Side-chain replacements in an antibody Fv directed at a phage tail assembly protein

The target is a phage tail assembly protein from Eubacteriales: MEKEKKVMESVETDIKQEWLKIKLKTPVEYQGIQVESLDMSGMETLTGRDLNAIYDLYANMGGSGIIMQEATLLFAQLIASKVTGFPLELFYAMKAGDSVKLKNRVYRFFFLEG

The starting Fv, numbered sequentially along each chain, is: VH: EVQLVESGGGLVKPGGSLRLSCAASGFTLGGYNSHWVRQTPEKRLEWVATILPNSPYKYFPDSVKGRFTISRDNAKNSLYLQMNSLRAEDTAVYYCAREDQFTEGFFFQGMDVWGQGTTVTVSS VL: DIVMTQTPLSLSVTPGQPASISCKSSQRLVALLGYNYLNWYLQKPGQSPQLLIYYASIRYSGVPDRFSGSGSGTDFTLKISRVEAEDVGVYYCMQTYFIYRTFGGGTKVEIK

In silico complex, binder last:
Amino acid sequence: MEKEKKVMESVETDIKQEWLKIKLKTPVEYQGIQVESLDMSGMETLTGRDLNAIYDLYANMGGSGIIMQEATLLFAQLIASKVTGFPLELFYAMKAGDSVKLKNRVYRFFFLEG
Amino acid sequence: EVQLVESGGGLVKPGGSLRLSCAASGFTLGGYNSHWVRQTPEKRLEWVATILPNSPYKYFPDSVKGRFTISRDNAKNSLYLQMNSLRAEDTAVYYCAREDQFTEGFFFQGMDVWGQGTTVTVSS
Amino acid sequence: DIVMTQTPLSLSVTPGQPASISCKSSQRLVALLGYNYLNWYLQKPGQSPQLLIYYASIRYSGVPDRFSGSGSGTDFTLKISRVEAEDVGVYYCMQTYFIYRTFGGGTKVEIK
Repeated sequence: MEKEKKVMESVETDIKQEWLKIKLKTPVEYQGIQVESLDMSGMETLTGRDLNAIYDLYANMGGSGIIMQEATLLFAQLIASKVTGFPLELFYAMKAGDSVKLKNRVYRFFFLEG
Repeated sequence: EVQLVESGGGLVKPGGSLRLSCAASGFTLGGYNSHWVRQTPEKRLEWVATILPNSPYKYFPDSVKGRFTISRDNAKNSLYLQMNSLRAEDTAVYYCAREDQFTEGFFFQGMDVWGQGTTVTVSS
Repeated sequence: DIVMTQTPLSLSVTPGQPASISCKSSQRLVALLGYNYLNWYLQKPGQSPQLLIYYASIRYSGVPDRFSGSGSGTDFTLKISRVEAEDVGVYYCMQTYFIYRTFGGGTKVEIK
């Protein structure tokens, strides 16, 4: 039950990048940790090397054949895993509505807000 | 090159405190899962702390929970382990380690870069 | 917690001969993608641990092909086809299935 309340010391960063924080309609539990929001601010610091690694993983998971890979749910889940440090299983356990919200927020980052 | 260097180890009495540092170079620490792992005199390896990239999530085993805290200073590209209420069984070599979430096109959760270690001795 | 049990505790090997190390977990380490979340590390004398094998069977970059990993579920094996002097050290398995990482007790490999 120990919520890492002291780890919220990144409040300054969270405040400056609030639109990159995704509030889950239905919190998800992962290995005893209740996750109520996803901090996607790490997308701001992704490099081309990071993106190449994500494209390789996407292809290995059967994602080939999609022209706009960045628009898929799988791509968004891989991005989320990279920037939050959570394993992919957490994102597979999220409810469909929250999963689509994640997908749309990642799409917005790469194509609309950039 | 990609490197981790620990410091801050030493001799301390039971009940005392120490703060270990881990300086990263050649990569940005805040983009990776970071760990502290200790090696006892019996050569057992024990994981003791994890901090996730750019997030407040931190994890500890029951053996150190409440006594140890982990933190990261992204401006200094450094990881820290604050150890309080030290006990004789905390005597160990302490390593910091980087965990890349992806390697060679695979989802990965292994510790691929380790520092040289810093020795903590807790004794009267 | 996931308990990792290594056997043997130590191994003396004639140079050029094979070596085999067992690691058993208290629960299955297979997860979403069908991979086994088990890594092997080598700690040479005076050095920090170094990654050899991940996902039970995949060699990390730069690791010689005389090292191979196998097994699935709860039973895993590390093999060295021909032991060389530079392979001396302590070998550890580690599970990454659970966020609370656990290591095996180690297997010391020596040249006879």

Every structure and binding outcome described here is a computed prediction, and none is a measurement.

(1) The first variant carries VL Y37S, with the starting design as its parent. The original tyrosine, in CDR-L1, forms a hydrogen bond with target E89. In terms of predicted binding, the variant is essentially unchanged. Serine makes no lasting contact, while VH Q101 comes to rest against target G85 and VL L33 against target L88. The hydrogen bond appears either dispensable or offset by these gains, and the parent is retained.

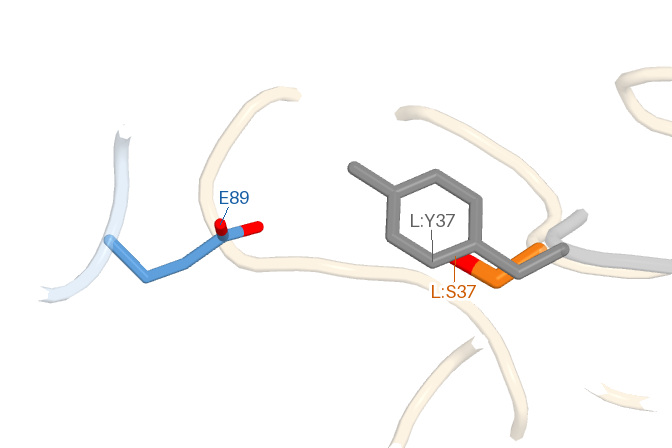
VL Y37S beside target E89, with the old side chain in gray, the new one in orange and the target residue in blue. Dashes in these pictures mark polar contacts in a single prediction; only those that persist from model to model count as bonds in the text.

(2) VL L33A shortens a CDR-L1 leucine that lies against target M61. With this replacement, the Fv is expected to bind about as before. Alanine loses the contact, and VH F107 gains one with target S81. The nonpolar pairing of leucine and methionine probably contributes little in this pose. The parent stands.

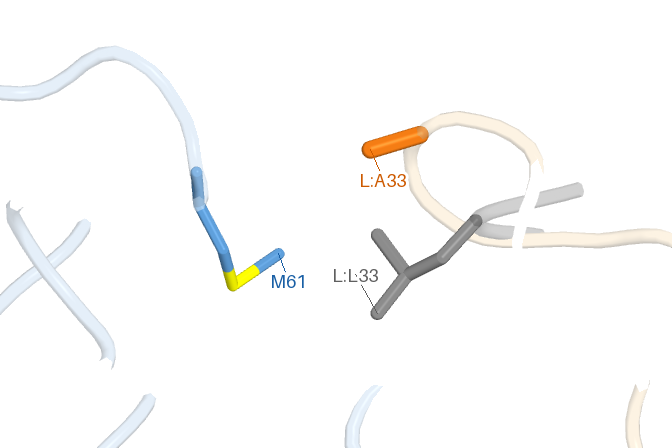
VL L33A with target M61.

(3) VH K58H replaces a CDR-H2 lysine that has no stable contact with the target. Here, modelled binding stays roughly where it was. Histidine likewise finds no partner, which may explain the indifference, although neighbouring VH Y57 now meets target V35. The replacement is not kept.

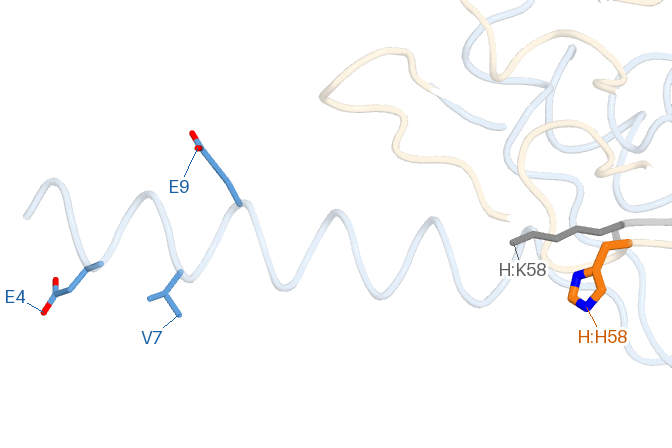
VH K58H with target E4, V7 and E9.

(4) VH P53S removes a CDR-H2 proline seated on target T84 and G85. The variant's predicted binding is largely unaltered. The pose shifts: serine hydrogen-bonds to target K82, and VH N54 to target T45 and K82. Meanwhile VH L52, VH Y59 and VL Y37 lose their respective interactions with target F86, I33 and E89. Gains and losses seem to cancel, and the parent keeps its proline.

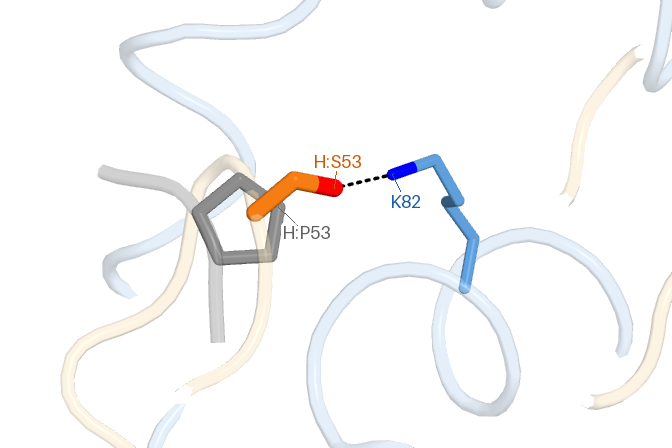
VH P53S with target K82, the old binder superimposed on the new pose.

(5) VH F102W enlarges a CDR-H3 ring that rests among target I54, L57 and K82. Carrying tryptophan, the Fv is predicted to bind much as it did. The indole preserves those contacts and reaches target A53, while VH Q101 meets target G85. This largely nonpolar helical surface apparently accommodates a bigger ring without rewarding it, so phenylalanine stays.

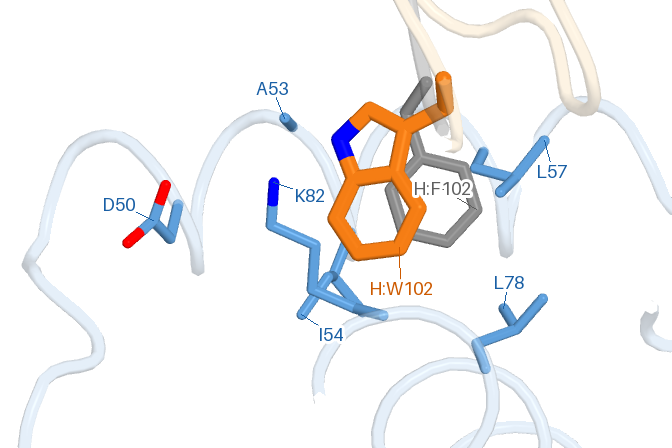
VH F102W among target A53, I54, L57, L78 and K82.

(6) VL L32H alters a CDR-L1 leucine in contact with target E89 and Y92. For this variant, computed binding remains near the parent's level. Histidine retains only target Y92, but VL A31 takes up contact with target E89, and VL L33 also meets target Y92. Neighbours in the loop may therefore compensate. The parent is unchanged.

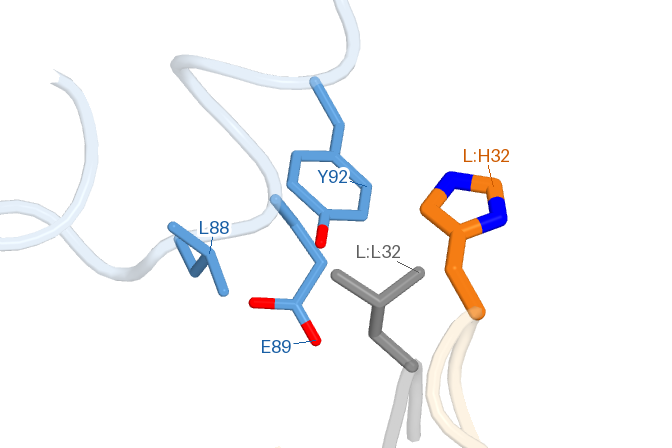
VL L32H with target L88, E89 and Y92.

(7) VH G105D places aspartate at a CDR-H3 glycine whose backbone hydrogen-bonds to target N60. Predicted binding is impaired. That bond survives, and VH Q101, VL A31 and VL L33 even gain contacts, so the contacts alone do not explain the decline. The loop may need glycine's conformational freedom, or the carboxylate may be unwelcome near target D56. The variant is set aside.

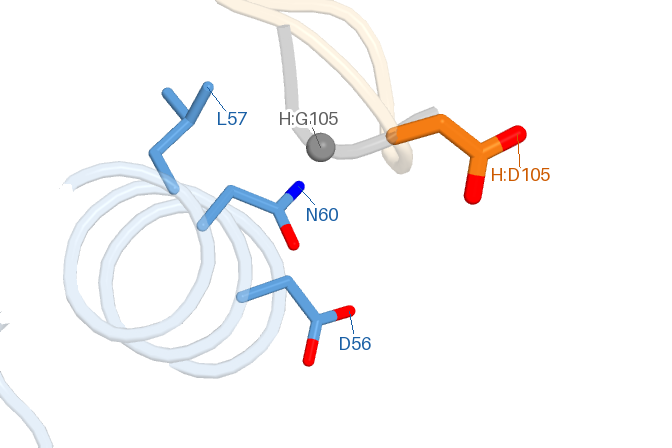
VH G105D with target D56, L57 and N60.

(8) VH N33T exchanges a CDR-H1 asparagine lying against target G85. So modified, the Fv is expected to bind about as readily as its parent. Threonine only grazes that glycine, and VH F107 loses target P87. New contacts from VH N54, VH Q101 and VL A31, to target G42, G85 and E89 respectively, plausibly make up the difference. Asparagine is retained.

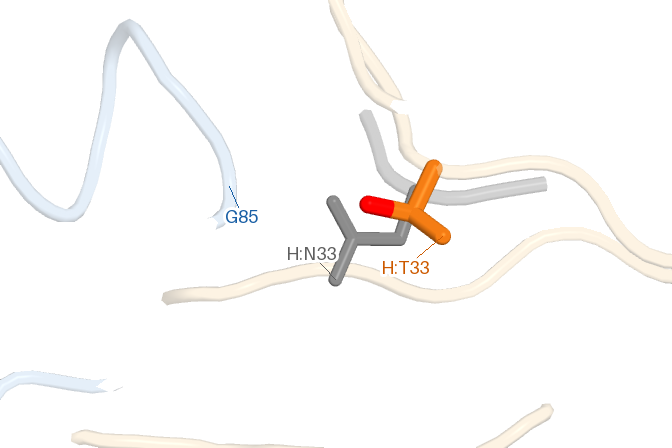
VH N33T with target G85.

(9) VH Y59R replaces a CDR-H2 tyrosine that leans on target I33. With arginine, modelled binding holds about steady. The contact persists, perhaps because arginine's aliphatic stem can stand in for the ring, and VL A31 gains target E89. The parent carries on.

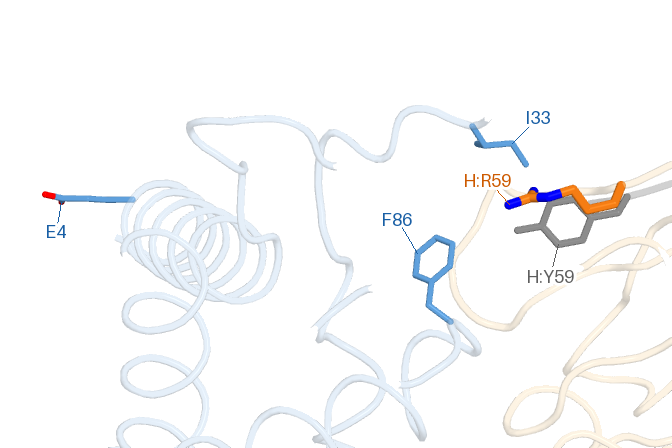
VH Y59R with target E4, I33 and F86.

(10) VH G105E puts glutamate at the CDR-H3 glycine bonded through its backbone to target N60. The variant is weaker in predicted binding. The bond again remains. VH L52 loses target G85 and VL L32 loses target E89, while VH Q101 and VL L33 gain contacts. Both acidic residues thus fare worse than glycine, suggesting a cost of negative charge or of having a side chain at all, possibilities that these variants cannot separate. Glycine stays.

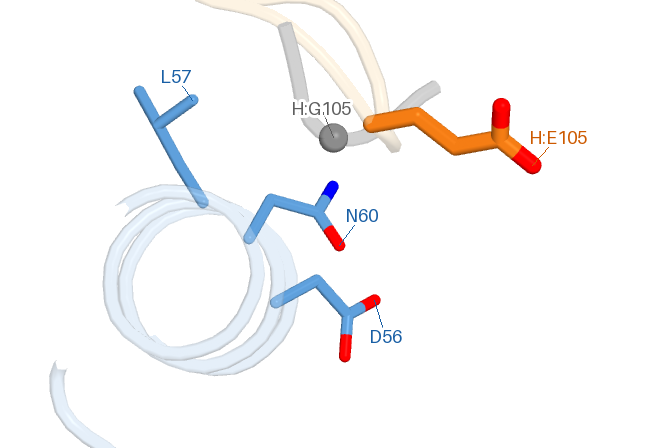
VH G105E with target D56, L57 and N60.

(11) VH F107L substitutes leucine for a CDR-H3 phenylalanine touching target L57, P87 and L88. The Fv is now predicted to bind more readily. Leucine keeps target L57 and L88 and trades P87 for M61. The backbones of VL L32 and VL L33 form hydrogen bonds to target E89, although VL Y97 loses its bond to target Q31, VH L52 leaves target G85 and VH Y59 leaves target I33. The smaller, branched side chain probably fits this hydrophobic patch better and lets CDR-L1 settle against the target. This variant becomes the parent.

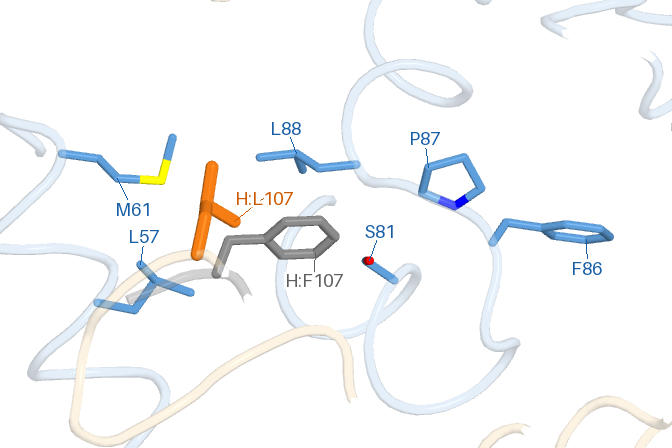
VH F107L among target L57, M61, P87 and L88.

(12) VH N54R introduces arginine at a CDR-H2 asparagine that only brushes target D39, S41, G42 and V83. In this case, computed binding gets much worse. Arginine forms a salt bridge with target D50 and a main-chain hydrogen bond with target G42, but brings its positive charge close to target K82. The pose shifts, separating VH F106 from target N60 and VH L107 from target L88, and breaking the bond from VL L33 to target E89. Repulsion and displacement likely outweigh the new interactions, and the parent is kept.

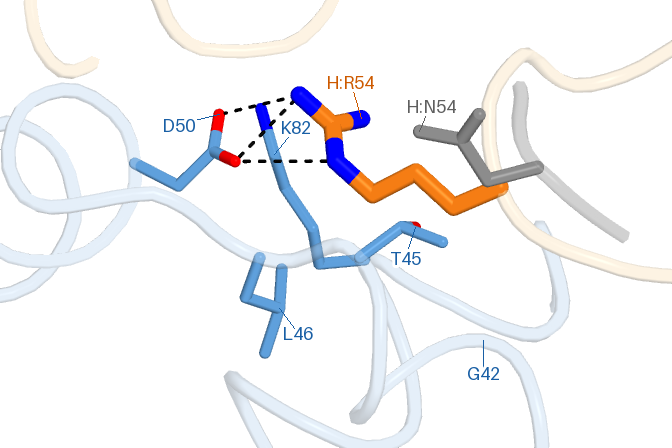
VH N54R with target G42, T45, D50 and K82, the old binder superimposed on the new pose.

(13) VL I99P changes a CDR-L3 isoleucine that touches target I33 and shares a main-chain hydrogen bond with target Q31. Predicted binding is little changed. Proline, which has no amide hydrogen, loses the bond but still contacts target I33. VL F98 moves from target Q31 to Y30 and F86, and VH Y59 regains target I33, so added nonpolar packing may repay the loss. The replacement is not adopted.

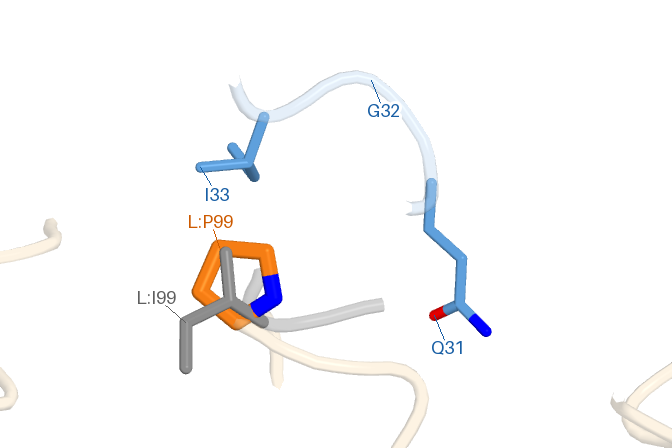
VL I99P with target Q31, G32 and I33.

(14) VH P56Q replaces a CDR-H2 proline that makes no persistent target contact. With glutamine, the Fv is expected to bind more readily. The new residue has no steady partner either, so contacts do not account for the gain, though releasing proline's backbone constraint might help the loop. The variant becomes the parent.

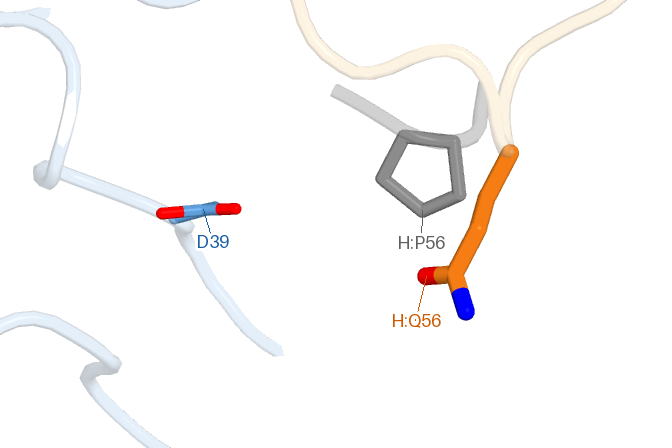
VH P56Q with target D39.

(15) VH Q101Y installs tyrosine at a CDR-H3 glutamine in marginal contact with target S81, G85 and F86. For this replacement, modelled binding gets worse. Tyrosine merely skims target S81 and F86 and no longer reaches G85. Its rigid ring may add bulk without useful packing, although so small a contact change leaves the cause uncertain. The parent is retained.

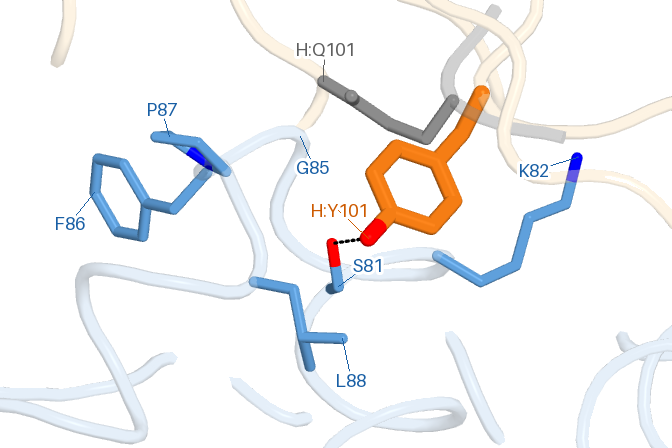
VH Q101Y with target S81, K82, G85 and F86.

The best design overall is VH P56Q + VH F107L. It is predicted to bind far better than the starting Fv, and its interface is modelled with moderate confidence.

Its sequence is: VH: EVQLVESGGGLVKPGGSLRLSCAASGFTLGGYNSHWVRQTPEKRLEWVATILPNSQYKYFPDSVKGRFTISRDNAKNSLYLQMNSLRAEDTAVYYCAREDQFTEGFLFQGMDVWGQGTTVTVSS VL: DIVMTQTPLSLSVTPGQPASISCKSSQRLVALLGYNYLNWYLQKPGQSPQLLIYYASIRYSGVPDRFSGSGSGTDFTLKISRVEAEDVGVYYCMQTYFIYRTFGGGTKVEIK

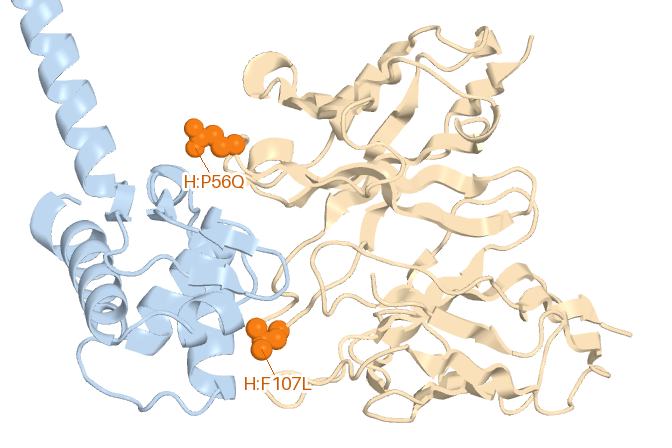
The final complex, with the target in pale blue, the binder in pale orange and the side chains of VH P56Q + VH F107L as orange spheres.

The predictions favor a binder whose CDR-H3 covers the hydrophobic surface around target L57. Leucine is preferred to phenylalanine at VH 107, against target L57, M61 and L88, while either phenylalanine or tryptophan serves at VH 102, against target I54, L57 and K82. Alongside, VH D100 forms a salt bridge with target K82, though it is never varied, and the backbone of VH G105 bonds to target N60.

Around this centre, VH N33, L52, P53 and Y57 cover target T84 to F86, and glutamine is favored over proline at VH 56 despite lacking a steady contact. The light chain offers backbone hydrogen bonds, from VL L32 and L33 to target E89 and from VL I99 to target Q31. Its side chains appear tolerant of change, although the CDR-L1 replacements all precede VH F107L. The predictions argue against acidic residues at VH 105, tyrosine at VH 101 and, most strongly, arginine at VH 54, close to target K82.